# Shaping a nanobody against a GIY-YIG domain-containing protein

The target, a GIY-YIG domain-containing protein: MYYVYFLKSIKDGKLYIGSTPDLKKRFRQHQQGQSKATKSRRPFKLIYYEAYSHKDDAKAREKFYKTGWGKNHMNKHLPKTLLS

The starting nanobody: EVQVVESGGGLVQPGGSLRLSCAASGFTLSSDDNILGWYRQAPGNQHERVAIIYLGGDTEYPDSVKGRFTISRDNAKNTGYLQMNSLKSEDTAVYYCAAVVLWENGRTYWGQGTQVTVSS

Here is the predicted structure of the unmutated complex.
Amino acid sequence: MYYVYFLKSIKDGKLYIGSTPDLKKRFRQHQQGQSKATKSRRPFKLIYYEAYSHKDDAKAREKFYKTGWGKNHMNKHLPKTLLS
Amino acid sequence: EVQVVESGGGLVQPGGSLRLSCAASGFTLSSDDNILGWYRQAPGNQHERVAIIYLGGDTEYPDSVKGRFTISRDNAKNTGYLQMNSLKSEDTAVYYCAAVVLWENGRTYWGQGTQVTVSS
């Protein structure tokens, strides 16, 4: 399984969106400061994820969520999740 | 029930010191699975993080308190601490501890807050 996930920074209240074959391991890596992109924004909550059987589908979905259309989609369809 | 409870707030003169405590119950406050932070909120302002101890033990402070505040924890007492030295009037706020629990997807437990007032 391949995961697309949303982390919400407790520090700045903004999202980080990524994909990984191992969600638990990757989440712990972010919290341990092993990712330059997220180290300064720790700590995080894992607020949402989607699972795909194919890597390319997960990567395409991650890319979608990083567009303006993807951000509009998440705000419209995940309003309570994004406030959590 | 999982919770954290702050104590140790009060009235202090400028230049004075206080130590805040964060007593955890319903879970173990350890460096392996939890992140501990201290936040403050003055009236009319957004909350500000003033100290954090990350997974693995590294710490971080904003410039406004760096060198004056020290976060620590005592795993045997299941308690976190914020040592506040050289206090200034601008440090007046309600102080909150927060525990971020990794095995609950980073769920955050906030205390009710303790008032710190720095006044001449």

The site spans a target helix bearing R28, Q31 and Q32, a strand bearing L46, and loop residues I10, K11, R42 and P43. Binder I35, I52 and V100, one from each binding loop (CDR1, CDR2 and CDR3), gather around P43, while binder L55 and L102 lie against the helix.

Numbering is sequential along each chain, not by an antibody scheme. All structures and outcomes come from comparing computed models, and none is measured.

## Step 1. L55W

What happens when a CDR2 leucine grows into tryptophan?

Prediction: L55W scores far below the start. Binder L55 rests against target R28, Q31 and Q32, whereas the variant cannot be placed reliably. The double ring may be too bulky for this helix face.

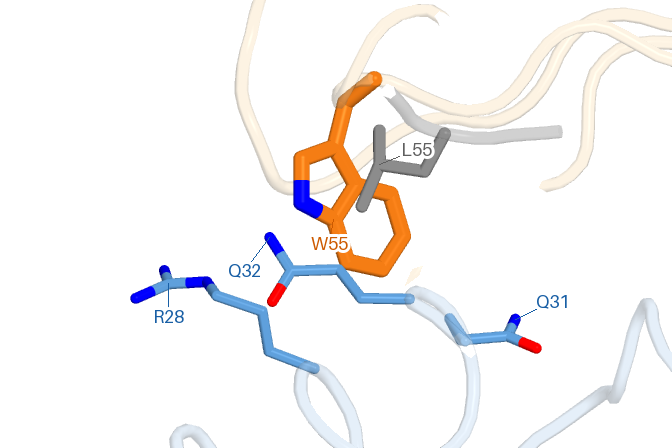
L55W, with the old side chain gray, the new one orange, and target R28, Q31 and Q32 blue. The close-ups each come from a single predicted structure, whose polar contacts are dashed; the text counts only contacts that most of the models share.

## Step 2. D33E and I52Q

How do a longer acid in CDR1 and an amide in CDR2 fare together?

Prediction: Modelled affinity is lower. Binder D33 grazes target R28 and I52 covers P43, but the variant's pose is uncertain. A polar glutamine plausibly suits the proline ring less well, though either mutation could be responsible.

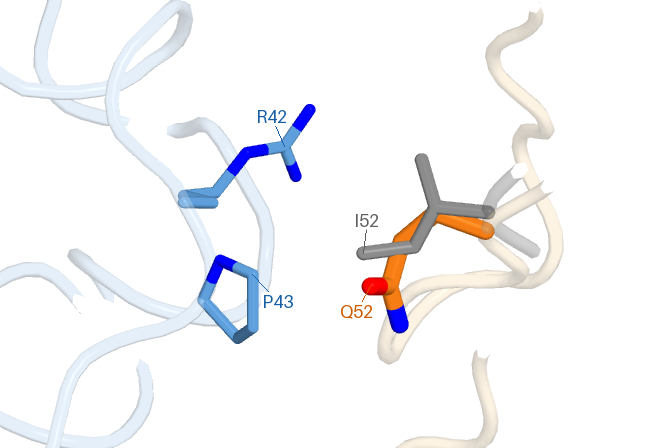
I52Q beside target R42 and P43.

## Step 3. D33Y

What if position 33 alone changes, to an aromatic ring?

Prediction: D33Y is predicted to destabilize the complex. No dependable pose emerges, so we can only infer that a negative charge near target R28 is useful.

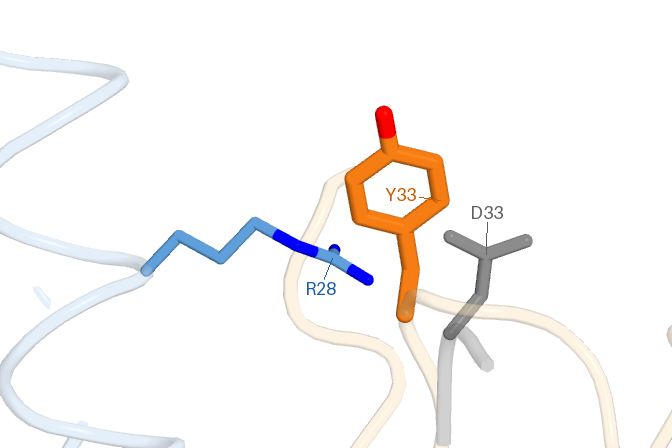
D33Y laid onto the earlier pose, near target R28.

## Step 4. L102I and T108V

Does it matter if CDR3 shifts a branch point and trades a hydroxyl for a methyl?

Prediction: Computed binding is improved, and both mutations enter the running best. Binder I102 keeps leucine's contacts with target R28 and Q31 and adds F27. Binder V108 settles against target I10, which threonine only brushed. Either gain in nonpolar packing could explain the result.

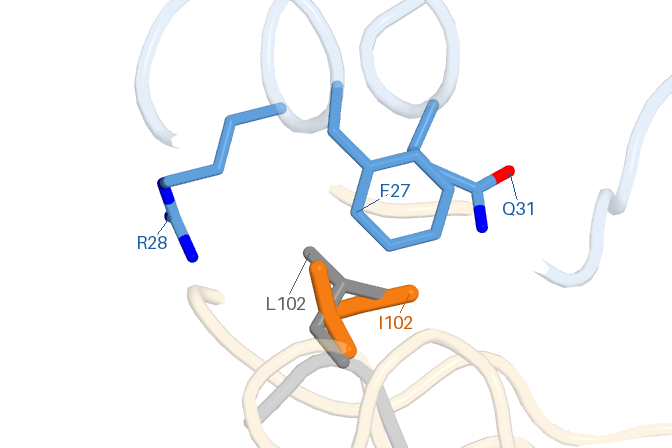
L102I with target F27, R28 and Q31.

## Step 5. V100Y and V108D

Can two CDR3 valines give way to a ring and an acid?

Prediction: The pair scores below the running best. Both valines touch target I10, and V100 also meets P43; neither replacement holds a stable contact. Binder W103 gains target F27, but binder I35 loses its packing and N105 its backbone bond to target L46, suggesting a wider disturbance.

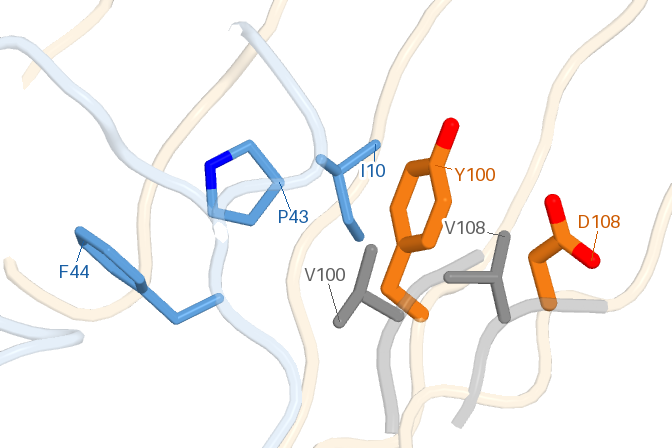
V100Y and V108D with target I10, P43 and F44.

## Step 6. I52L and N105V

What follows from an isomer in CDR2 and a valine in CDR3?

Prediction: Expected affinity is far lower, with no trustworthy pose. In the running best, binder I52 sits on target P43 and N105 pairs backbones with target L46. Altered branching could upset either, and the two effects are not separated.

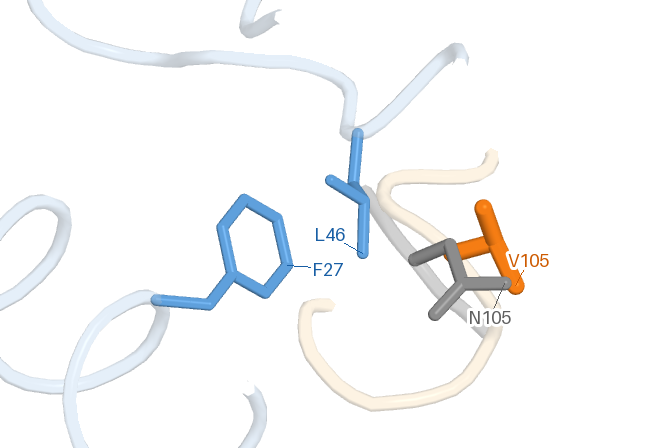
N105V overlaid on the earlier pose, with target F27 and L46.

## Step 7. D33E and D58F

Suppose one aspartate lengthens and another becomes phenylalanine?

Prediction: Modelled binding is reduced. Binder D33 now forms a salt bridge with target R28, and E33 preserves it. In CDR2, F58 gives up aspartate's bridge to target R42 and finds no lasting partner, a possible cause that is not tested alone.

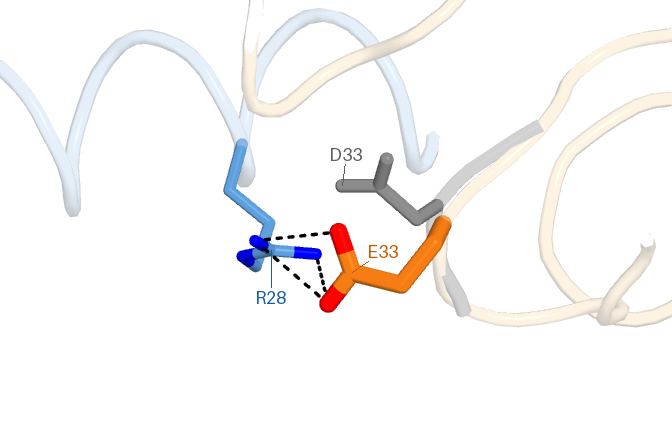
D33E facing target R28.

## Step 8. D32S and G106D

What if CDR1 loses an acid and CDR3 gains one?

Prediction: This variant scores far below the running best, and its placement is unresolved. Binder D32 has a backbone hydrogen bond with target R28, while G106 skims target I10, F27, F44 and K45. A side chain may not fit where glycine sits, although D32S could contribute.

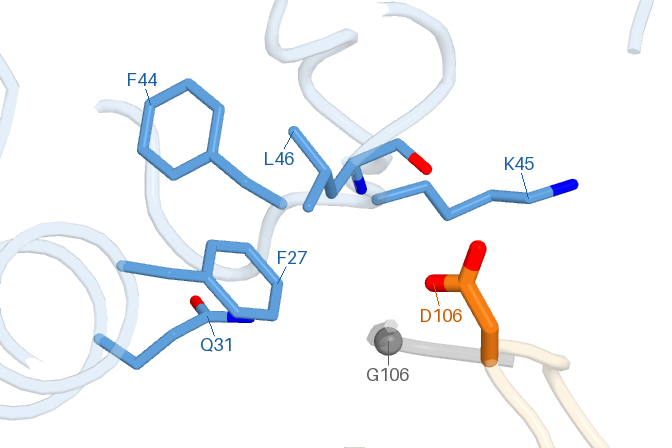
G106D laid onto the earlier pose, among target F27, Q31, F44, K45 and L46.

## Step 9. W103T

How does shrinking the CDR3 tryptophan affect the complex?

Prediction: Computed affinity is higher, and W103T joins the running best. Neither residue touches the target consistently, and binder D33 even loses its bridge to target R28. The contacts do not explain this gain.

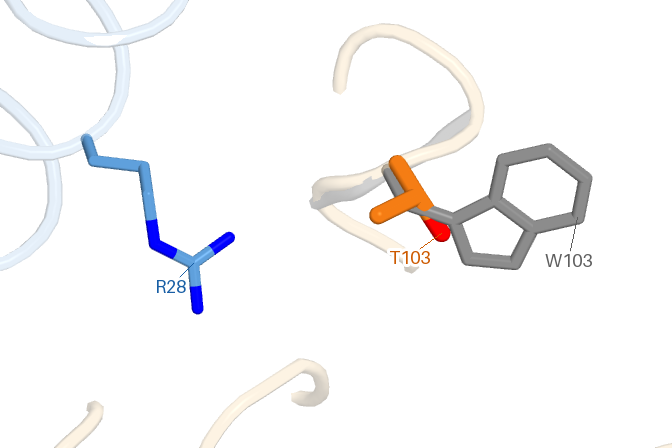
W103T with target R28.

## Step 10. G106N and V108I

What comes of enlarging two CDR3 residues at once?

Prediction: The mutations are expected to destabilize the complex greatly, and no clear pose remains. Binder G106 lies close to the target's helix and strand, and V108 leans on target I10 and K45. Crowding at either position is plausible.

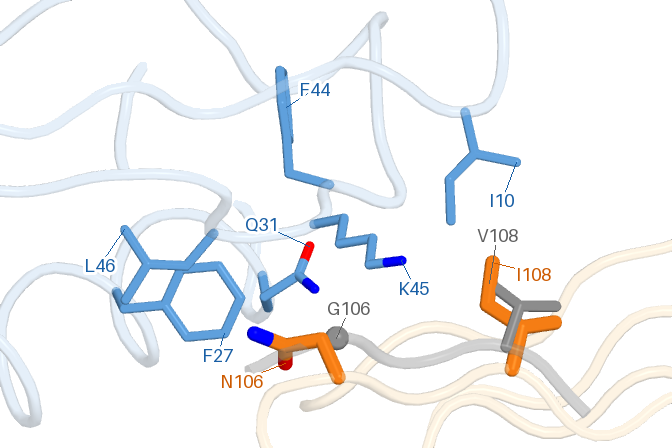
G106N and V108I with target I10, F27, Q31, F44, K45 and L46.

## Step 11. N34V and V100T

And if CDR1 gains a valine while CDR3 exchanges one for threonine?

Prediction: The variant scores above the running best and replaces it. Binder T100, about valine's size, keeps target P43 but releases I10. Binder position 34 has no persistent contact before or after, yet neighbouring D33 regains its bridge to target R28. A shift in CDR1 may help, but neither mutation can be credited alone.

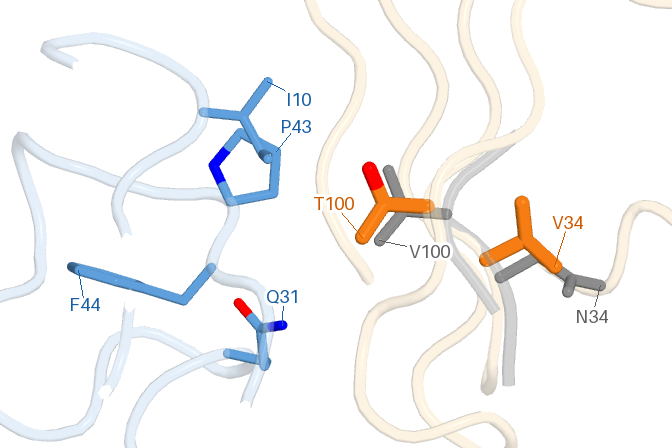
V100T and N34V with target I10, Q31, P43 and F44.

## Step 12. Y54L and I102P

How does the interface respond to leucine in CDR2 and proline in CDR3?

Prediction: Modelled binding is sharply reduced, and the binder's position becomes uncertain. Before the change, binder Y54 lies along target R42 and I102 against target F27 and Q31. Losing the aromatic face, constraining the backbone with proline, or both may be responsible.

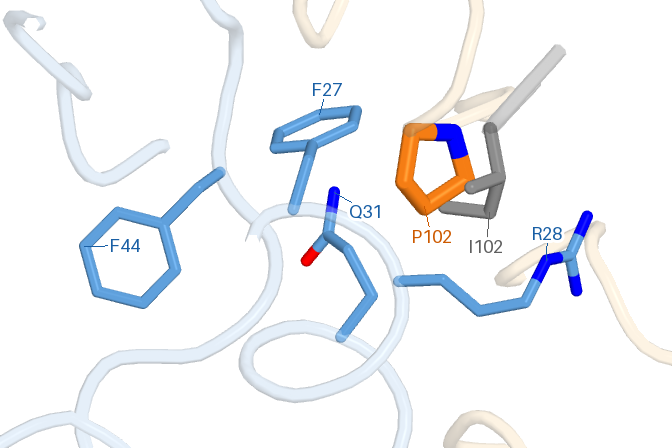
I102P superposed on the earlier pose, with target F27, R28, Q31 and F44.

## Step 13. N105G

What does removing the side chain at CDR3 position 105 do?

Prediction: Computed binding is essentially unchanged, and the running best keeps N105. Glycine loses the packing against target L46 but retains the backbone hydrogen bond, suggesting that the main chain does the useful work here.

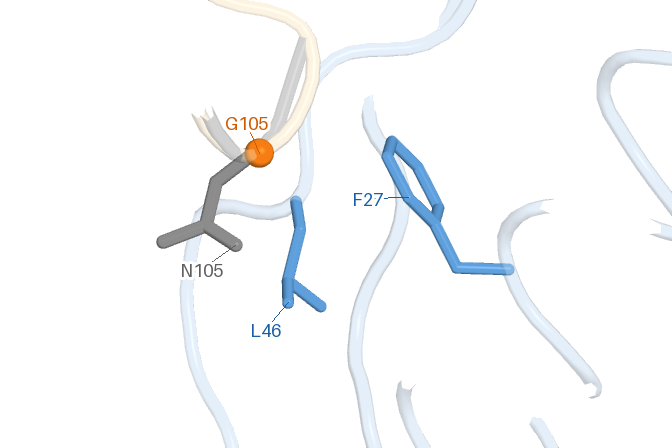
N105G beside target F27 and L46.

## Step 14. T100Y

How does tyrosine fare at position 100 on its own?

Prediction: T100Y scores far below the running best. The ring keeps target P43 and reaches I10, and binder D58 bridges to target R42, but binder V108 loses I10. The bulk may displace a neighbour, so added contacts need not mean a better fit.

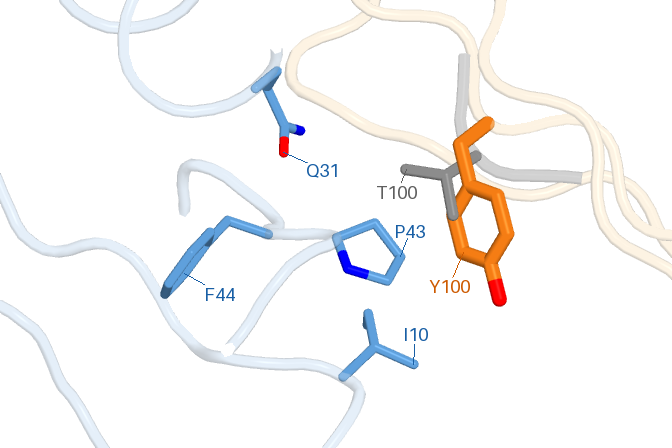
T100Y with target I10, Q31, P43 and F44.

## Step 15. Y54F and I102D

What if position 54 sheds its hydroxyl and position 102 takes a charge?

Prediction: Expected affinity is lower. Binder F54 still rests on target R42. Binder D102 trades packing on target F27 and Q31 for a salt bridge to R28, while binder D33 loses its own. The acids may compete for one arginine, though Y54F is not excluded.

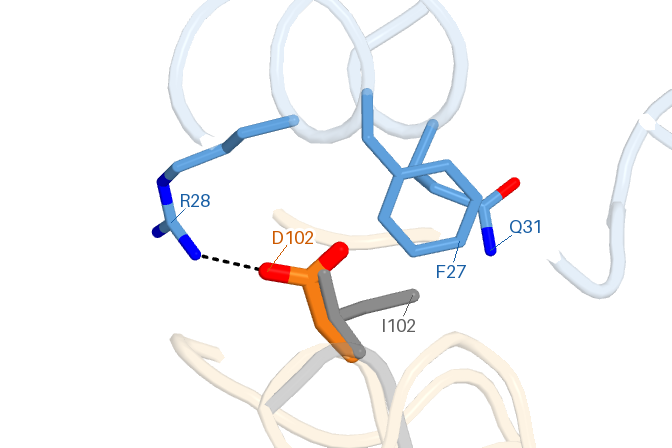
I102D with target F27, R28 and Q31.

## Step 16. T100Q and I102M

Do longer, more flexible side chains suit CDR3?

Prediction: Together they are predicted to destabilize the complex strongly. Binder Q100 leaves target P43 to hydrogen-bond with the F44 backbone, and M102 adds target R28 to F27 and Q31. Binder Y54 and D58 gain contacts too, but I35 loses target P43 and V108 loses target I10. That lost nonpolar packing may outweigh the additions.

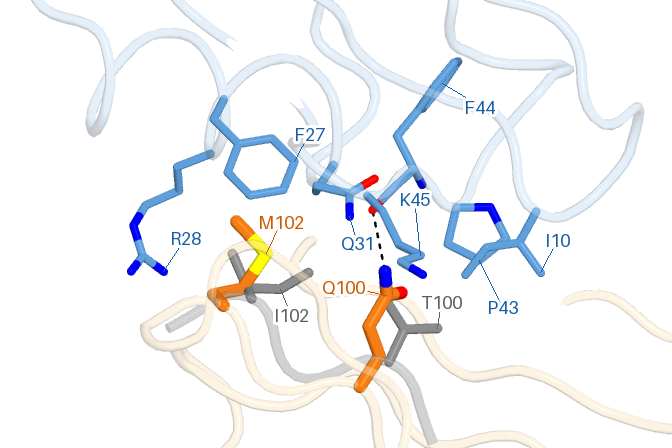
I102M and T100Q with target I10, F27, R28, Q31, P43, F44 and K45.

## Step 17. D33L and I102L

What about leucine at both positions?

Prediction: Modelled affinity is much lower. Binder L33 cannot form a salt bridge and only brushes target R28, while L102 keeps target Q31 but loses F27. Binder D58 gains a bridge to target R42, apparently too little to compensate.

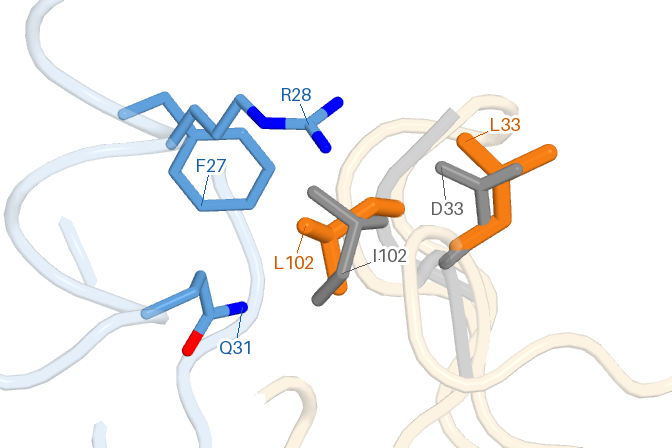
I102L and D33L with target F27, R28 and Q31.

## Step 18. I35S and G106W

What results when a CDR1 side chain shrinks and the CDR3 glycine becomes tryptophan?

Prediction: The pair scores far below the running best and yields no reliable pose. Serine probably cannot match binder I35's packing on target Q31 and P43, and tryptophan may clash where binder G106 skims target F27, Q31, F44 and K45.

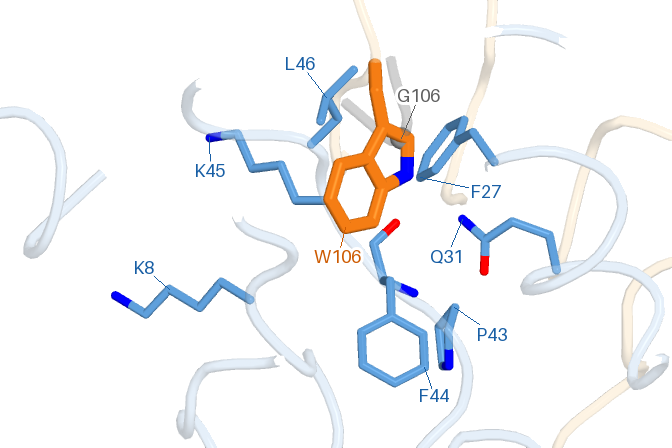
G106W laid onto the earlier pose, with target residues including F27, Q31, F44 and K45.

## The overall best

The design from step 11 scores far above the start and carries N34V, V100T, L102I, W103T and T108V.

Its sequence: EVQVVESGGGLVQPGGSLRLSCAASGFTLSSDDVILGWYRQAPGNQHERVAIIYLGGDTEYPDSVKGRFTISRDNAKNTGYLQMNSLKSEDTAVYYCAATVITENGRVYWGQGTQVTVSS

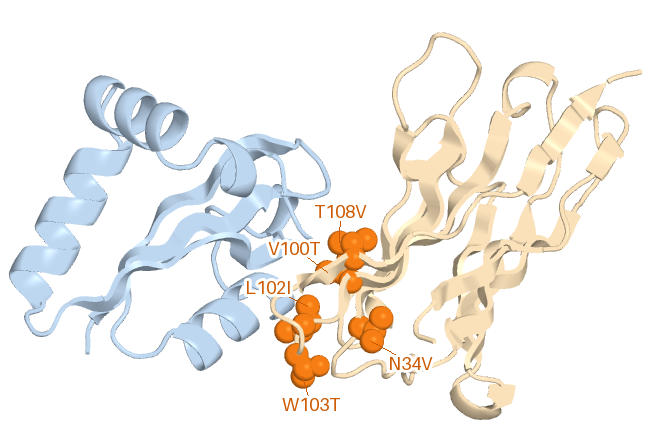
The final complex, with the target pale blue, the binder pale orange and side chains that differ from the start as orange spheres.

What does this target want from a binder? The predictions favor compact packing around target P43, supplied by binder I35, I52 and a small residue such as threonine at 100. They favor aliphatic L55 and I102 against the target helix, V108 on target I10, and threonine over tryptophan at binder position 103.

Around that core, the favored design places an acid at 33 opposite target R28, an aromatic ring at 54 along target R42, and the backbone of 105 against that of target L46. Hydrogen bonds also link binder D32 to target R28 and framework R49 to target R42.

The predictions argue against large rings at binder positions 33, 55 and 100. Keeping G106 and avoiding polar residues at 35 and 52, proline at 102, or an acid at 102 or 108 also looks prudent, though that evidence comes only from paired mutations.